# Mutations in an antibody Fv against an Acetomicrobium putative transcriptional regulator

The target was a putative transcriptional regulator from Acetomicrobium.

Target sequence: MDHALLGKIIGNLLRKRRMELNYTQLDVCKAASISQGQLSRIENGLRIPSLALLLNICKKLNWNLNIGDITKFLSDDKSSEEKEENKENAEKEGSTEDGEDAEEPV

Starting Fv, with VH and VL each numbered sequentially: VH: EVQLVQSGAEVKKPGASVKVSCKASGYTFTDYQTHWVRQAPGQGLEWIGGIFPPIDLLFYRRKFQGRVTMTADTSTSTVYMELSSLRSEDTAVYYCARQDEDRPPLDYWGQGTLVTVSS VL: DVQVTQSPSSLSASVGDRVTITCRSSESLISEAGINRHSWYLHKPGKAPQLLIYEASIRYSGVPDRFSGSGSGTDFTLTISSLQPEDFATYYCQQVVVFDYTFGQGTKVEIK

Folding the sequences together gives this model.
């Protein structure tokens, strides 16, 4: 799993939802109770949000994020070669919760 | 210096299409949305829609949905707006303007492009 | 649909007068961050519109101090403290809450 590509995909989809709402980053921070530094890293693809954090953001932005949209972008990258039945993806999703830890406080 | 330079005036017949260009310079094109606003003779300003190429974001006013297409060429920092099925009421000056992602005013505008629709 | 309505539609004033233009929104324009999503523009014939005020009260760079914006939520005011000959123009308010953006119908300011 290419963490940089996944982070970029999620960050771009979040920026798109925020722009659809015509929200600033501060508006999202207030709505979803996250710091601006954390949001900025997520949107720029520097951190993959944990599933719990991503779901909370989706809830607060009334955002119907489709997992198929994420997996479709990963498949469109011809260099991805094929995910081996998503077992690695499940493990990487568990790893992305580390990105929610205070390891990246600013 | 920030500039948005639009293509020249157009004269079209009803039913035709027009494509207006907006070339940006003096800023990082991919950091800004580009919006289109028009003013028909004797009328106020009317927003048409906007585009943000880095994430394929397009927004069109409902009134123009189905007749307007916005595209961009990031290698030339140019946005295009195409309006099809032209009517006489589409006669207007068409402006492009940029918008900062985080502060949504339209701060820099192109010079305007007069589109005249007449038989 | 967020509608904005300006008042008056036109006015005549002399150089040096204080001019006030109002804009009323059908819905509150305050964002989650407490920002009023409202702008004022000046438009002269043959020129592109010019941004004057954004976030209801912040003067854009290069705009003379005689222009000020005030108000919050649904009621907004543009004030020109001492009208100058170059200020004859049409003024537009704009809401920038969720697309579809809308402009007010405009206020034409004529110099006597």
């Amino acid at each position: 799993m290419d963490h940089a590509l996944l982070g970029k995909i999620i960050g771009n989809l979040l920026r798109k939802r925020r722009m659809e709402l015509n929200y600033t980053q501060l508006d999202v921070c207030k709505a979803a109770s996250i710091s601006q530094g954390q949001l900025s890293r997520i949107e720029n693809g520097l951190r993959i949000p944990s599933l719990a954090l991503l779901l909370n953001i989706c809830k607060k932005l009334n955002w119907n994020l489709n997992i198929g949209d994420i997996t479709k972008f990963l498949s469109d990258d011809k260099s991805s070669e094929e995910k081996e039945e998503n077992k690695e993806n499940a493990e990487k999703e568990g790893s992305t919760e580390d990105g929610e830890d205070a390891e990246e406080p600013v | 210096e920030v500039q948005l330079v639009q293509s020249g005036a157009e004269v079209k017949k009803p039913g035709a299409s027009v494509k207006v260009s907006c070339k940006a310079s003096g800023y990082t094109f991919t950091d800004y949305q580009t919006h289109w606003v028009r003013q028909a003779p004797g009328q106020g300003l009317e927003w048409i829609g906007g585009i943000f190429p880095p994430i394929d974001l397009l927004f069109y006013r409902r009134k123009f949905q189905g007749r307007v297409t916005m595209t961009a060429d990031t290698s030339t920092s140019t946005v295009y707006m195409e309006l099809s099925s032209l009517r006489s009421e589409d006669t207007a000056v068409y402006y492009c303007a940029r918008q900062d992602e985080d502060r949504p005013p339209l701060d820099y505008w192109g010079q305007g492009t007069l589109v005249t629709v007449s038989s | 649909d967020v509608q904005v309505t300006q008042s008056p539609s036109s006015l005549s004033a002399s150089v040096g007068d204080r001019v006030t233009i109002t804009c009323r929104s059908s819905e509150s324009l305050i964002s989650e961050a407490g920002i009023n999503r409202h702008s004022w523009y000046l438009h002269k014939p043959g020129k592109a519109p010019q941004l004057l005020i954004y976030e209801a009260s912040i003067r854009y760079s290069g705009v003379p101090d005689r222009f000020s914006g005030s108000g919050s939520g649904t009621d907004f005011t543009l004030t020109i403290s001492s009208l100058q000959p170059e200020d004859f123009a049409t003024y537009y308010c704009q809401q920038v809450v969720v697309f579809d953006y809308t402009f007010g119908q405009g206020t034409k300011v004529e110099i006597k």

All structures and binding effects described here were computed, and none were measured.

## Trial 1: VH F52→T

Where VH F52→T was made, predicted affinity fell sharply from that of the starting design. The phenylalanine in CDR-H2 had rested against target R15 and M19, and with threonine no reliable complex emerged. A short side chain probably could not cover the same surface.

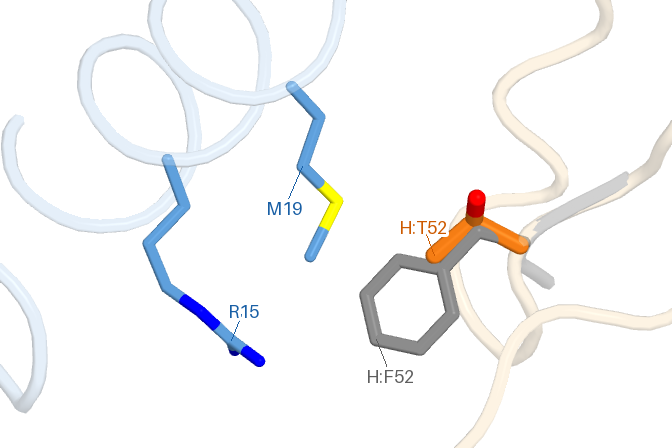
VH F52→T overlaid on the earlier pose, with the old side chain gray, the new one orange, and target R15 and M19 blue. Throughout, dashed lines are the polar contacts of just the one model drawn; the text goes by what most predictions agree on, which may be fewer bonds.

## Trial 2: VH F52→N

Given VH F52→N, the model expected greatly diminished binding. Asparagine also left the binding mode unresolved. Both results suggested that target R15 and M19 suited a broad, nonpolar face better than a small polar group, and VH F52 stayed.

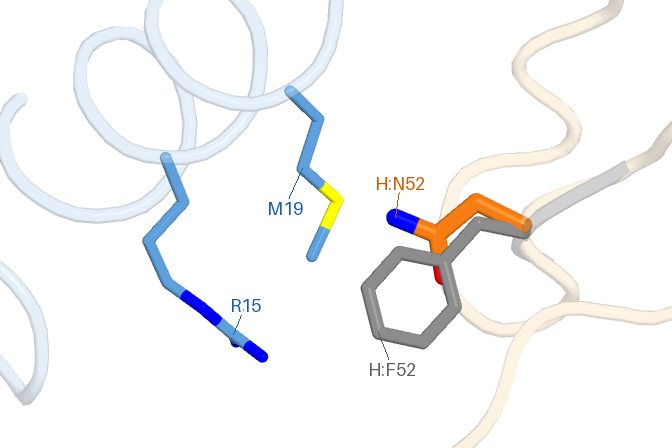
VH F52→N overlaid on the earlier pose, beside target R15 and M19.

## Trial 3: VH L57→Y

With VH L57→Y, binding was predicted to be poorer. This CDR-H2 leucine had lain against target K16 and M19, whereas the tyrosine variant could not be placed with confidence. Its larger, stiffer side chain may have fitted that surface badly, and leucine was retained.

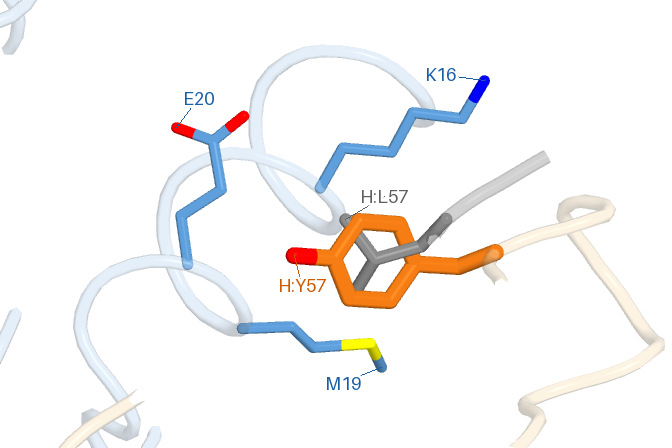
VH L57→Y with target K16, M19 and E20.

## Trial 4: VL S31→Y

Where VL S31→Y was made, modelled affinity dropped steeply. The CDR-L1 serine had hydrogen-bonded to target D27, and the variant gave no trustworthy pose. Tyrosine carries its hydroxyl much farther from the backbone, so it probably could not reproduce that bond.

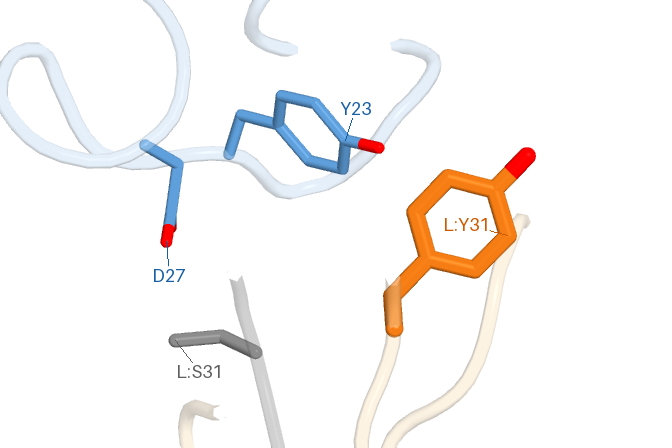
VL S31→Y overlaid on the earlier pose, near target Y23 and D27.

## Trial 5: VL R37→N

Given VL R37→N, the model expected much weaker binding. The CDR-L1 arginine had only grazed target L21, N22 and Y23, and the variant's placement was uncertain. Such slight contacts did not explain so large a loss.

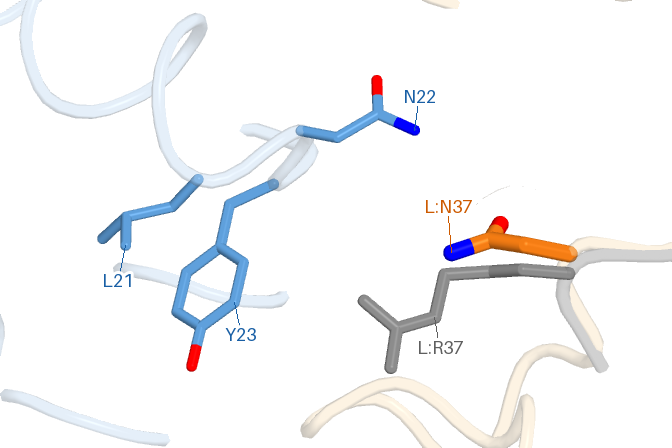
VL R37→N overlaid on the earlier pose, with target L21, N22 and Y23.

## Trial 6: VH I55→R

With VH I55→R, predicted binding was poorer. Isoleucine at this CDR-H2 position had nestled against N12, R15 and K16 on a target helix. No dependable pose was found for arginine, whose positive charge may have been unwelcome beside two basic residues.

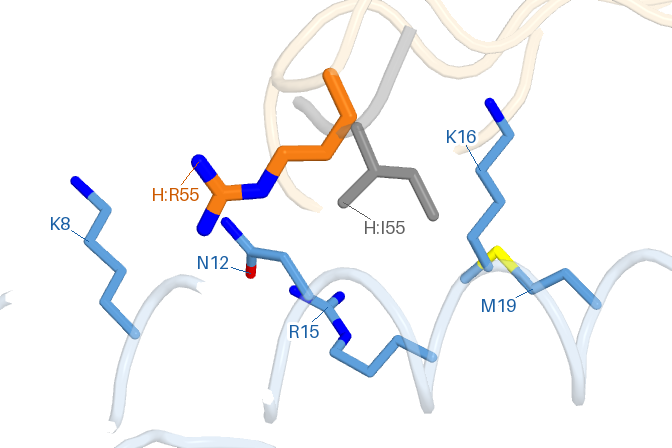
VH I55→R overlaid on the earlier pose, near target K8, N12, R15, K16 and M19.

## Trial 7: VH I55→Q

Where VH I55→Q was made, computed affinity declined. The contacts with target N12, R15 and K16 again gave way to an uncertain pose. Glutamine is neutral, so lost hydrophobic packing was a likelier shared cause than charge alone. The starting design remained the current lead.

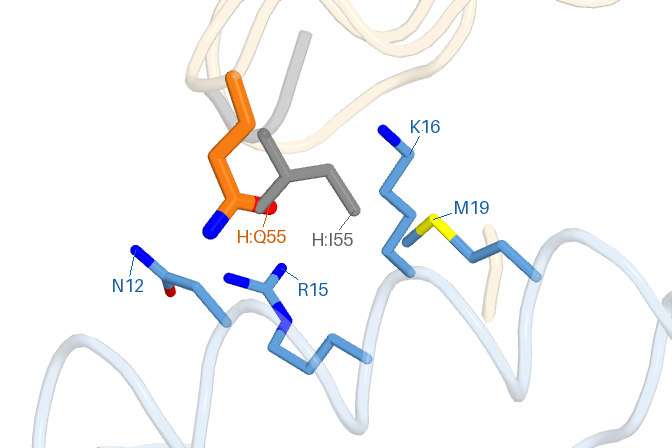
VH I55→Q overlaid on the earlier pose, beside target N12, R15, K16 and M19.

## Trial 8: VL V97→L

Given VL V97→L, the model expected improved binding. Valine in CDR-L3 had scarcely reached target N22, while leucine formed a hydrogen bond to it through its own backbone. The side chain therefore probably helped indirectly, by adjusting how the loop sat. This variant became the current lead.

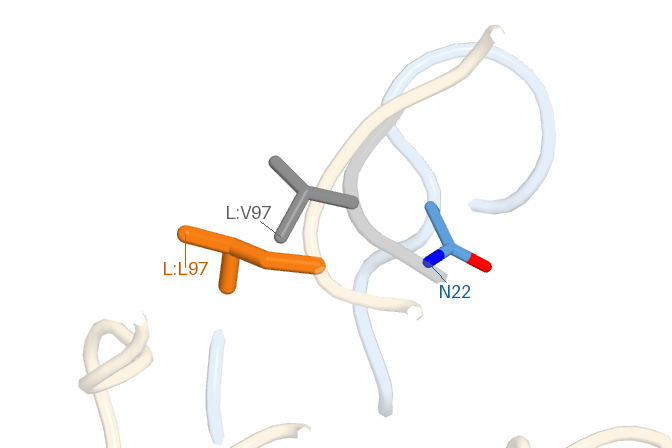
VL V97→L with target N22.

## Trial 9: VL L97→H

With VL L97→H, binding was predicted to be far poorer than for the current lead. Leucine had supplied a backbone bond to target N22, but histidine yielded no well-defined complex. A polar ring may have supported the loop less well than either aliphatic residue, and leucine stayed.

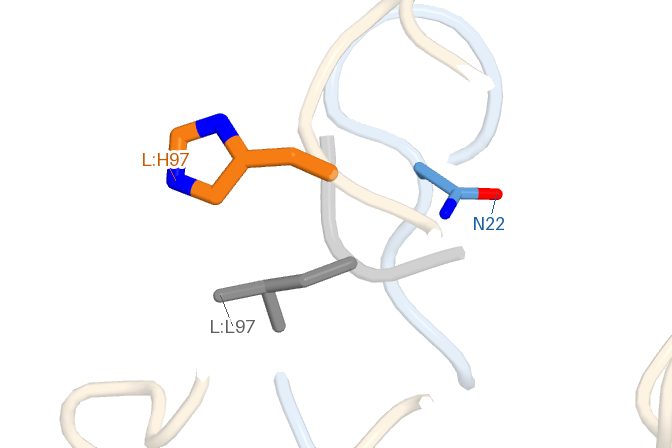
VL L97→H overlaid on the earlier pose, next to target N22.

## Trial 10: VH F59→W

Where VH F59→W was made, predicted affinity was roughly preserved. The CDR-H2 phenylalanine had just brushed target M19 and E20. Tryptophan settled against M19, and elsewhere VH D102 gained a hydrogen bond to the backbone of target Q25. The added contacts brought no clear benefit, and the mutation was not kept.

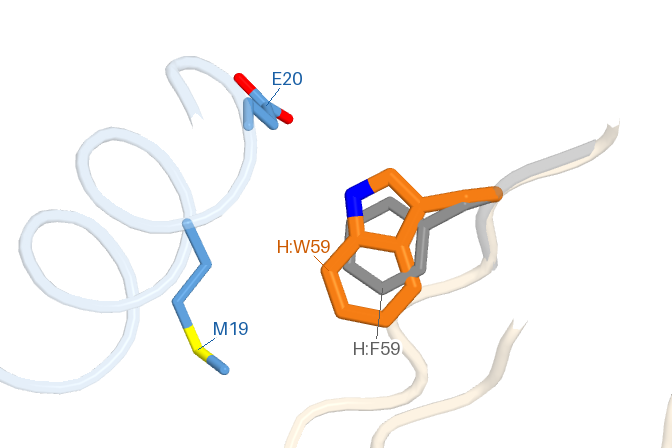
VH F59→W near target M19 and E20, with the old binder overlaid on the new pose.

## Trial 11: VL F99→Y

Given VL F99→Y, the model expected essentially unaltered binding. Either ring at this CDR-L3 position leaned on target N22, suggesting that the extra hydroxyl contributed little. The current lead kept phenylalanine.

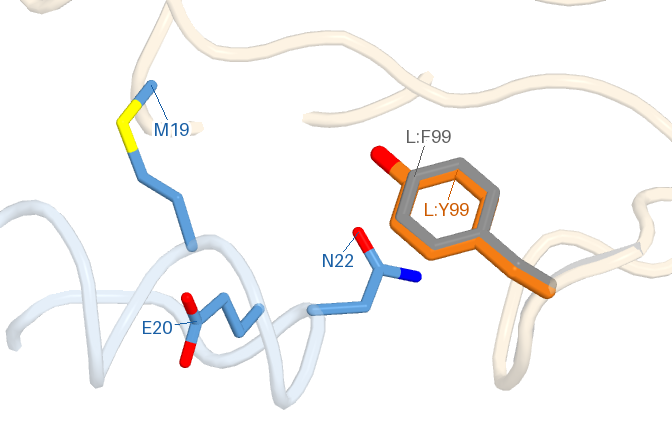
VL F99→Y near target M19, E20 and N22, with the old binder overlaid on the new pose.

## Trial 12: VH D102→N

With VH D102→N, binding was predicted to be better. The CDR-H3 aspartate had formed a salt bridge with target R18. Asparagine instead sat against target Q25 and hydrogen-bonded to both its backbone and its side chain. An amide can donate hydrogen bonds as well as accept them, which plausibly made it a better partner for glutamine and outweighed the lost charge pair. The mutation joined VL V97→L in the current lead.

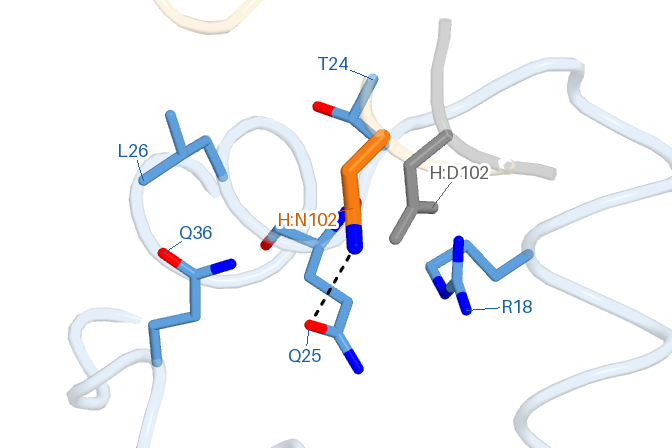
VH D102→N with target R18, T24, Q25, L26 and Q36.

## Trial 13: VL R37→H

Where VL R37→H was made, modelled affinity fell. In the current lead, this arginine now hydrogen-bonded to the backbone of target N22 and formed a salt bridge with target D27. Histidine made only glancing contact with target T24 and D27. Like asparagine earlier, it probably lacked the necessary reach and positive charge, and arginine stayed.

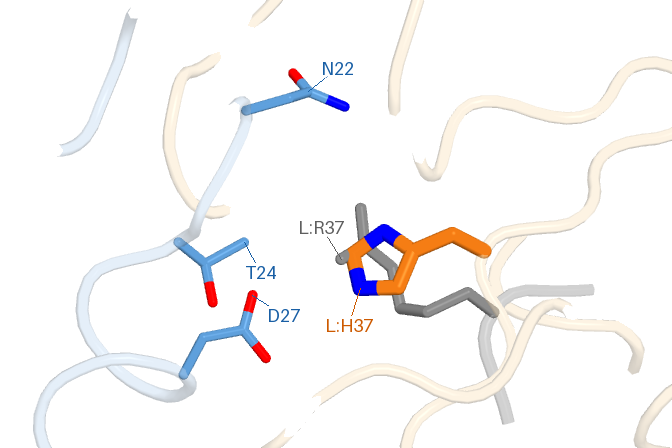
VL R37→H with target N22, T24 and D27.

## Trial 14: VL S31→Y

Given VL S31→Y, this time on the updated lead, the model expected diminished binding. Tyrosine lay against target Y23 and D27 and hydrogen-bonded to the backbone of target L21, but serine's bond to D27 was gone. The new contacts apparently did not compensate, and serine was retained.

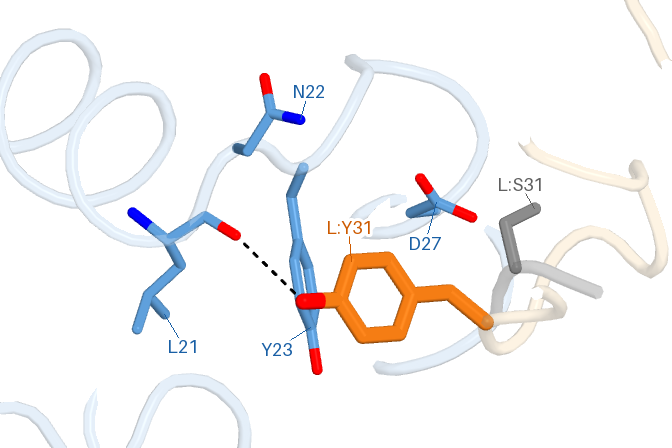
VL S31→Y with target L21, N22, Y23 and D27.

## Trial 15: VH I55→L

With VH I55→L, predicted binding was better. In the current lead, isoleucine had been touching target N12 and K16, and leucine extended that contact to R15. Unlike arginine and glutamine, leucine kept the position hydrophobic, and its different branching probably followed the helix surface more closely. The mutation was carried forward.

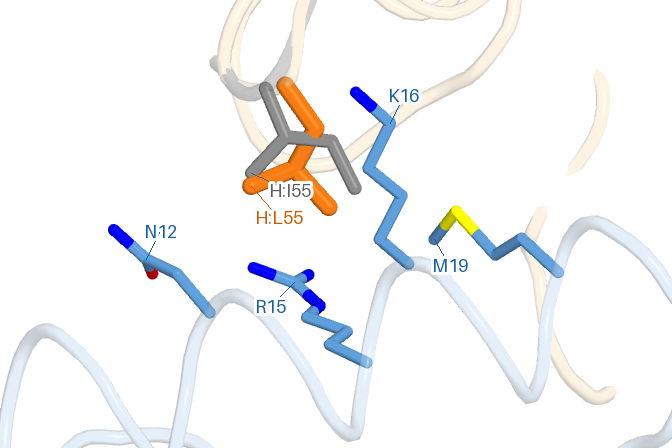
VH I55→L with target N12, R15, K16 and M19.

## Trial 16: VH P104→L

Where VH P104→L was made, computed affinity climbed. The CDR-H3 proline had made no consistent contact with the target. Leucine reached target T24, and VL R37 gained a hydrogen bond to that same threonine. The gain may have come from these contacts, from freeing the loop of proline's backbone constraint, or from both. This variant became the current lead.

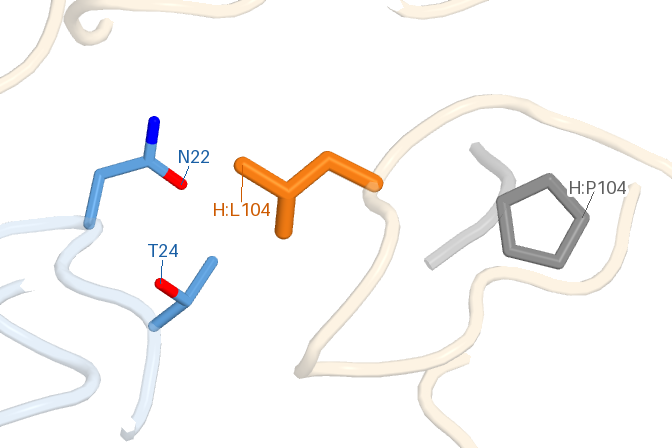
VH P104→L near target N22 and T24, with the old binder overlaid on the new pose.

## Trial 17: VL H38→L

Given VL H38→L, the model expected about the same binding. Neither residue at this CDR-L1 position engaged the target consistently. Elsewhere, the backbone of VH L55 gained a hydrogen bond to target K16, while VH N102 lost its bond to the side chain of target Q25. These shifts may have offset each other, and the mutation was not adopted.

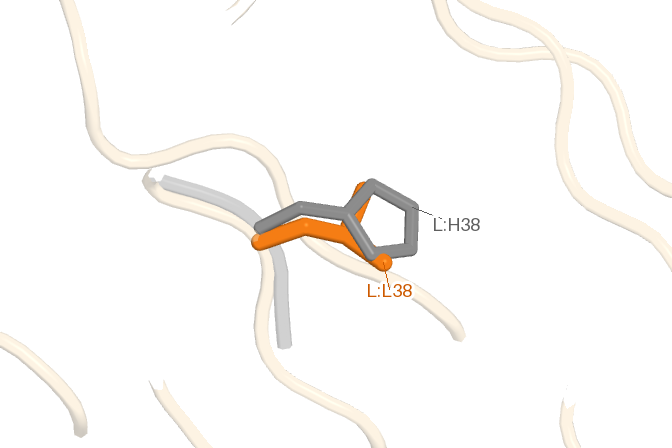
VL H38→L, with no target residue close enough to be drawn.

## The best design and what the predictions favored

The best design combined VH I55→L + VH D102→N + VH P104→L + VL V97→L, and it was predicted to bind far better than the start, with a confidently modelled interface.

Final sequence: VH: EVQLVQSGAEVKKPGASVKVSCKASGYTFTDYQTHWVRQAPGQGLEWIGGIFPPLDLLFYRRKFQGRVTMTADTSTSTVYMELSSLRSEDTAVYYCARQDENRLPLDYWGQGTLVTVSS VL: DVQVTQSPSSLSASVGDRVTITCRSSESLISEAGINRHSWYLHKPGKAPQLLIYEASIRYSGVPDRFSGSGSGTDFTLTISSLQPEDFATYYCQQVLVFDYTFGQGTKVEIK

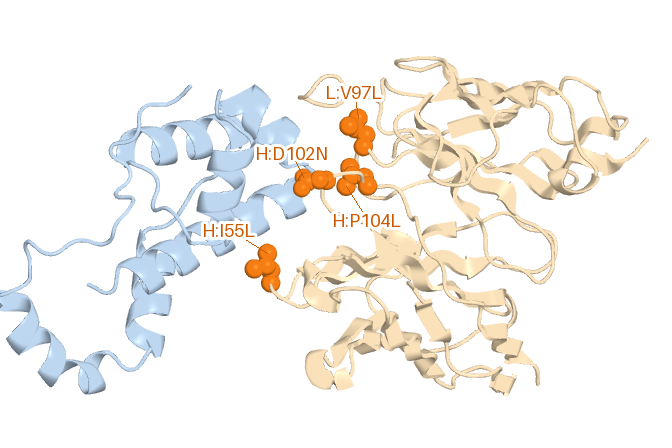
The whole final complex, with the target pale blue, the binder pale orange and the mutated side chains as orange spheres.

Against the target helix bearing N12, R15, K16 and M19, the predictions favored a hydrophobic CDR-H2: an aromatic ring at VH 52, leucines at VH 55 and 57, and either phenylalanine or tryptophan at VH 59. Arginine and lysine have long aliphatic stems, so even a basic surface can suit nonpolar partners. Charge pairing came from VH E101, which formed salt bridges with target R15 and R18, although it also lay near target E43 and was never varied.

From target N22 to D27, the predictions favored well-placed hydrogen bonds backed by packing. That meant a neutral amide at VH 102 for target Q25, leucine at VH 104 and arginine at VL 37 for target T24, and a small hydroxyl side chain at VL 31 for target D27, which the backbones of VL E32 and A33 also held. CDR-L3 surrounded target N22 with the backbones of VL V96 and L97 and the rings of VL F99 and Y101, with leucine the best residue tried at VL 97.

The substitutions to avoid, by these predictions, were small polar residues at VH 52, polar or positive ones at VH 55, tyrosine at VH 57 or VL 31, histidine at VL 97, and shorter polar replacements for VL R37.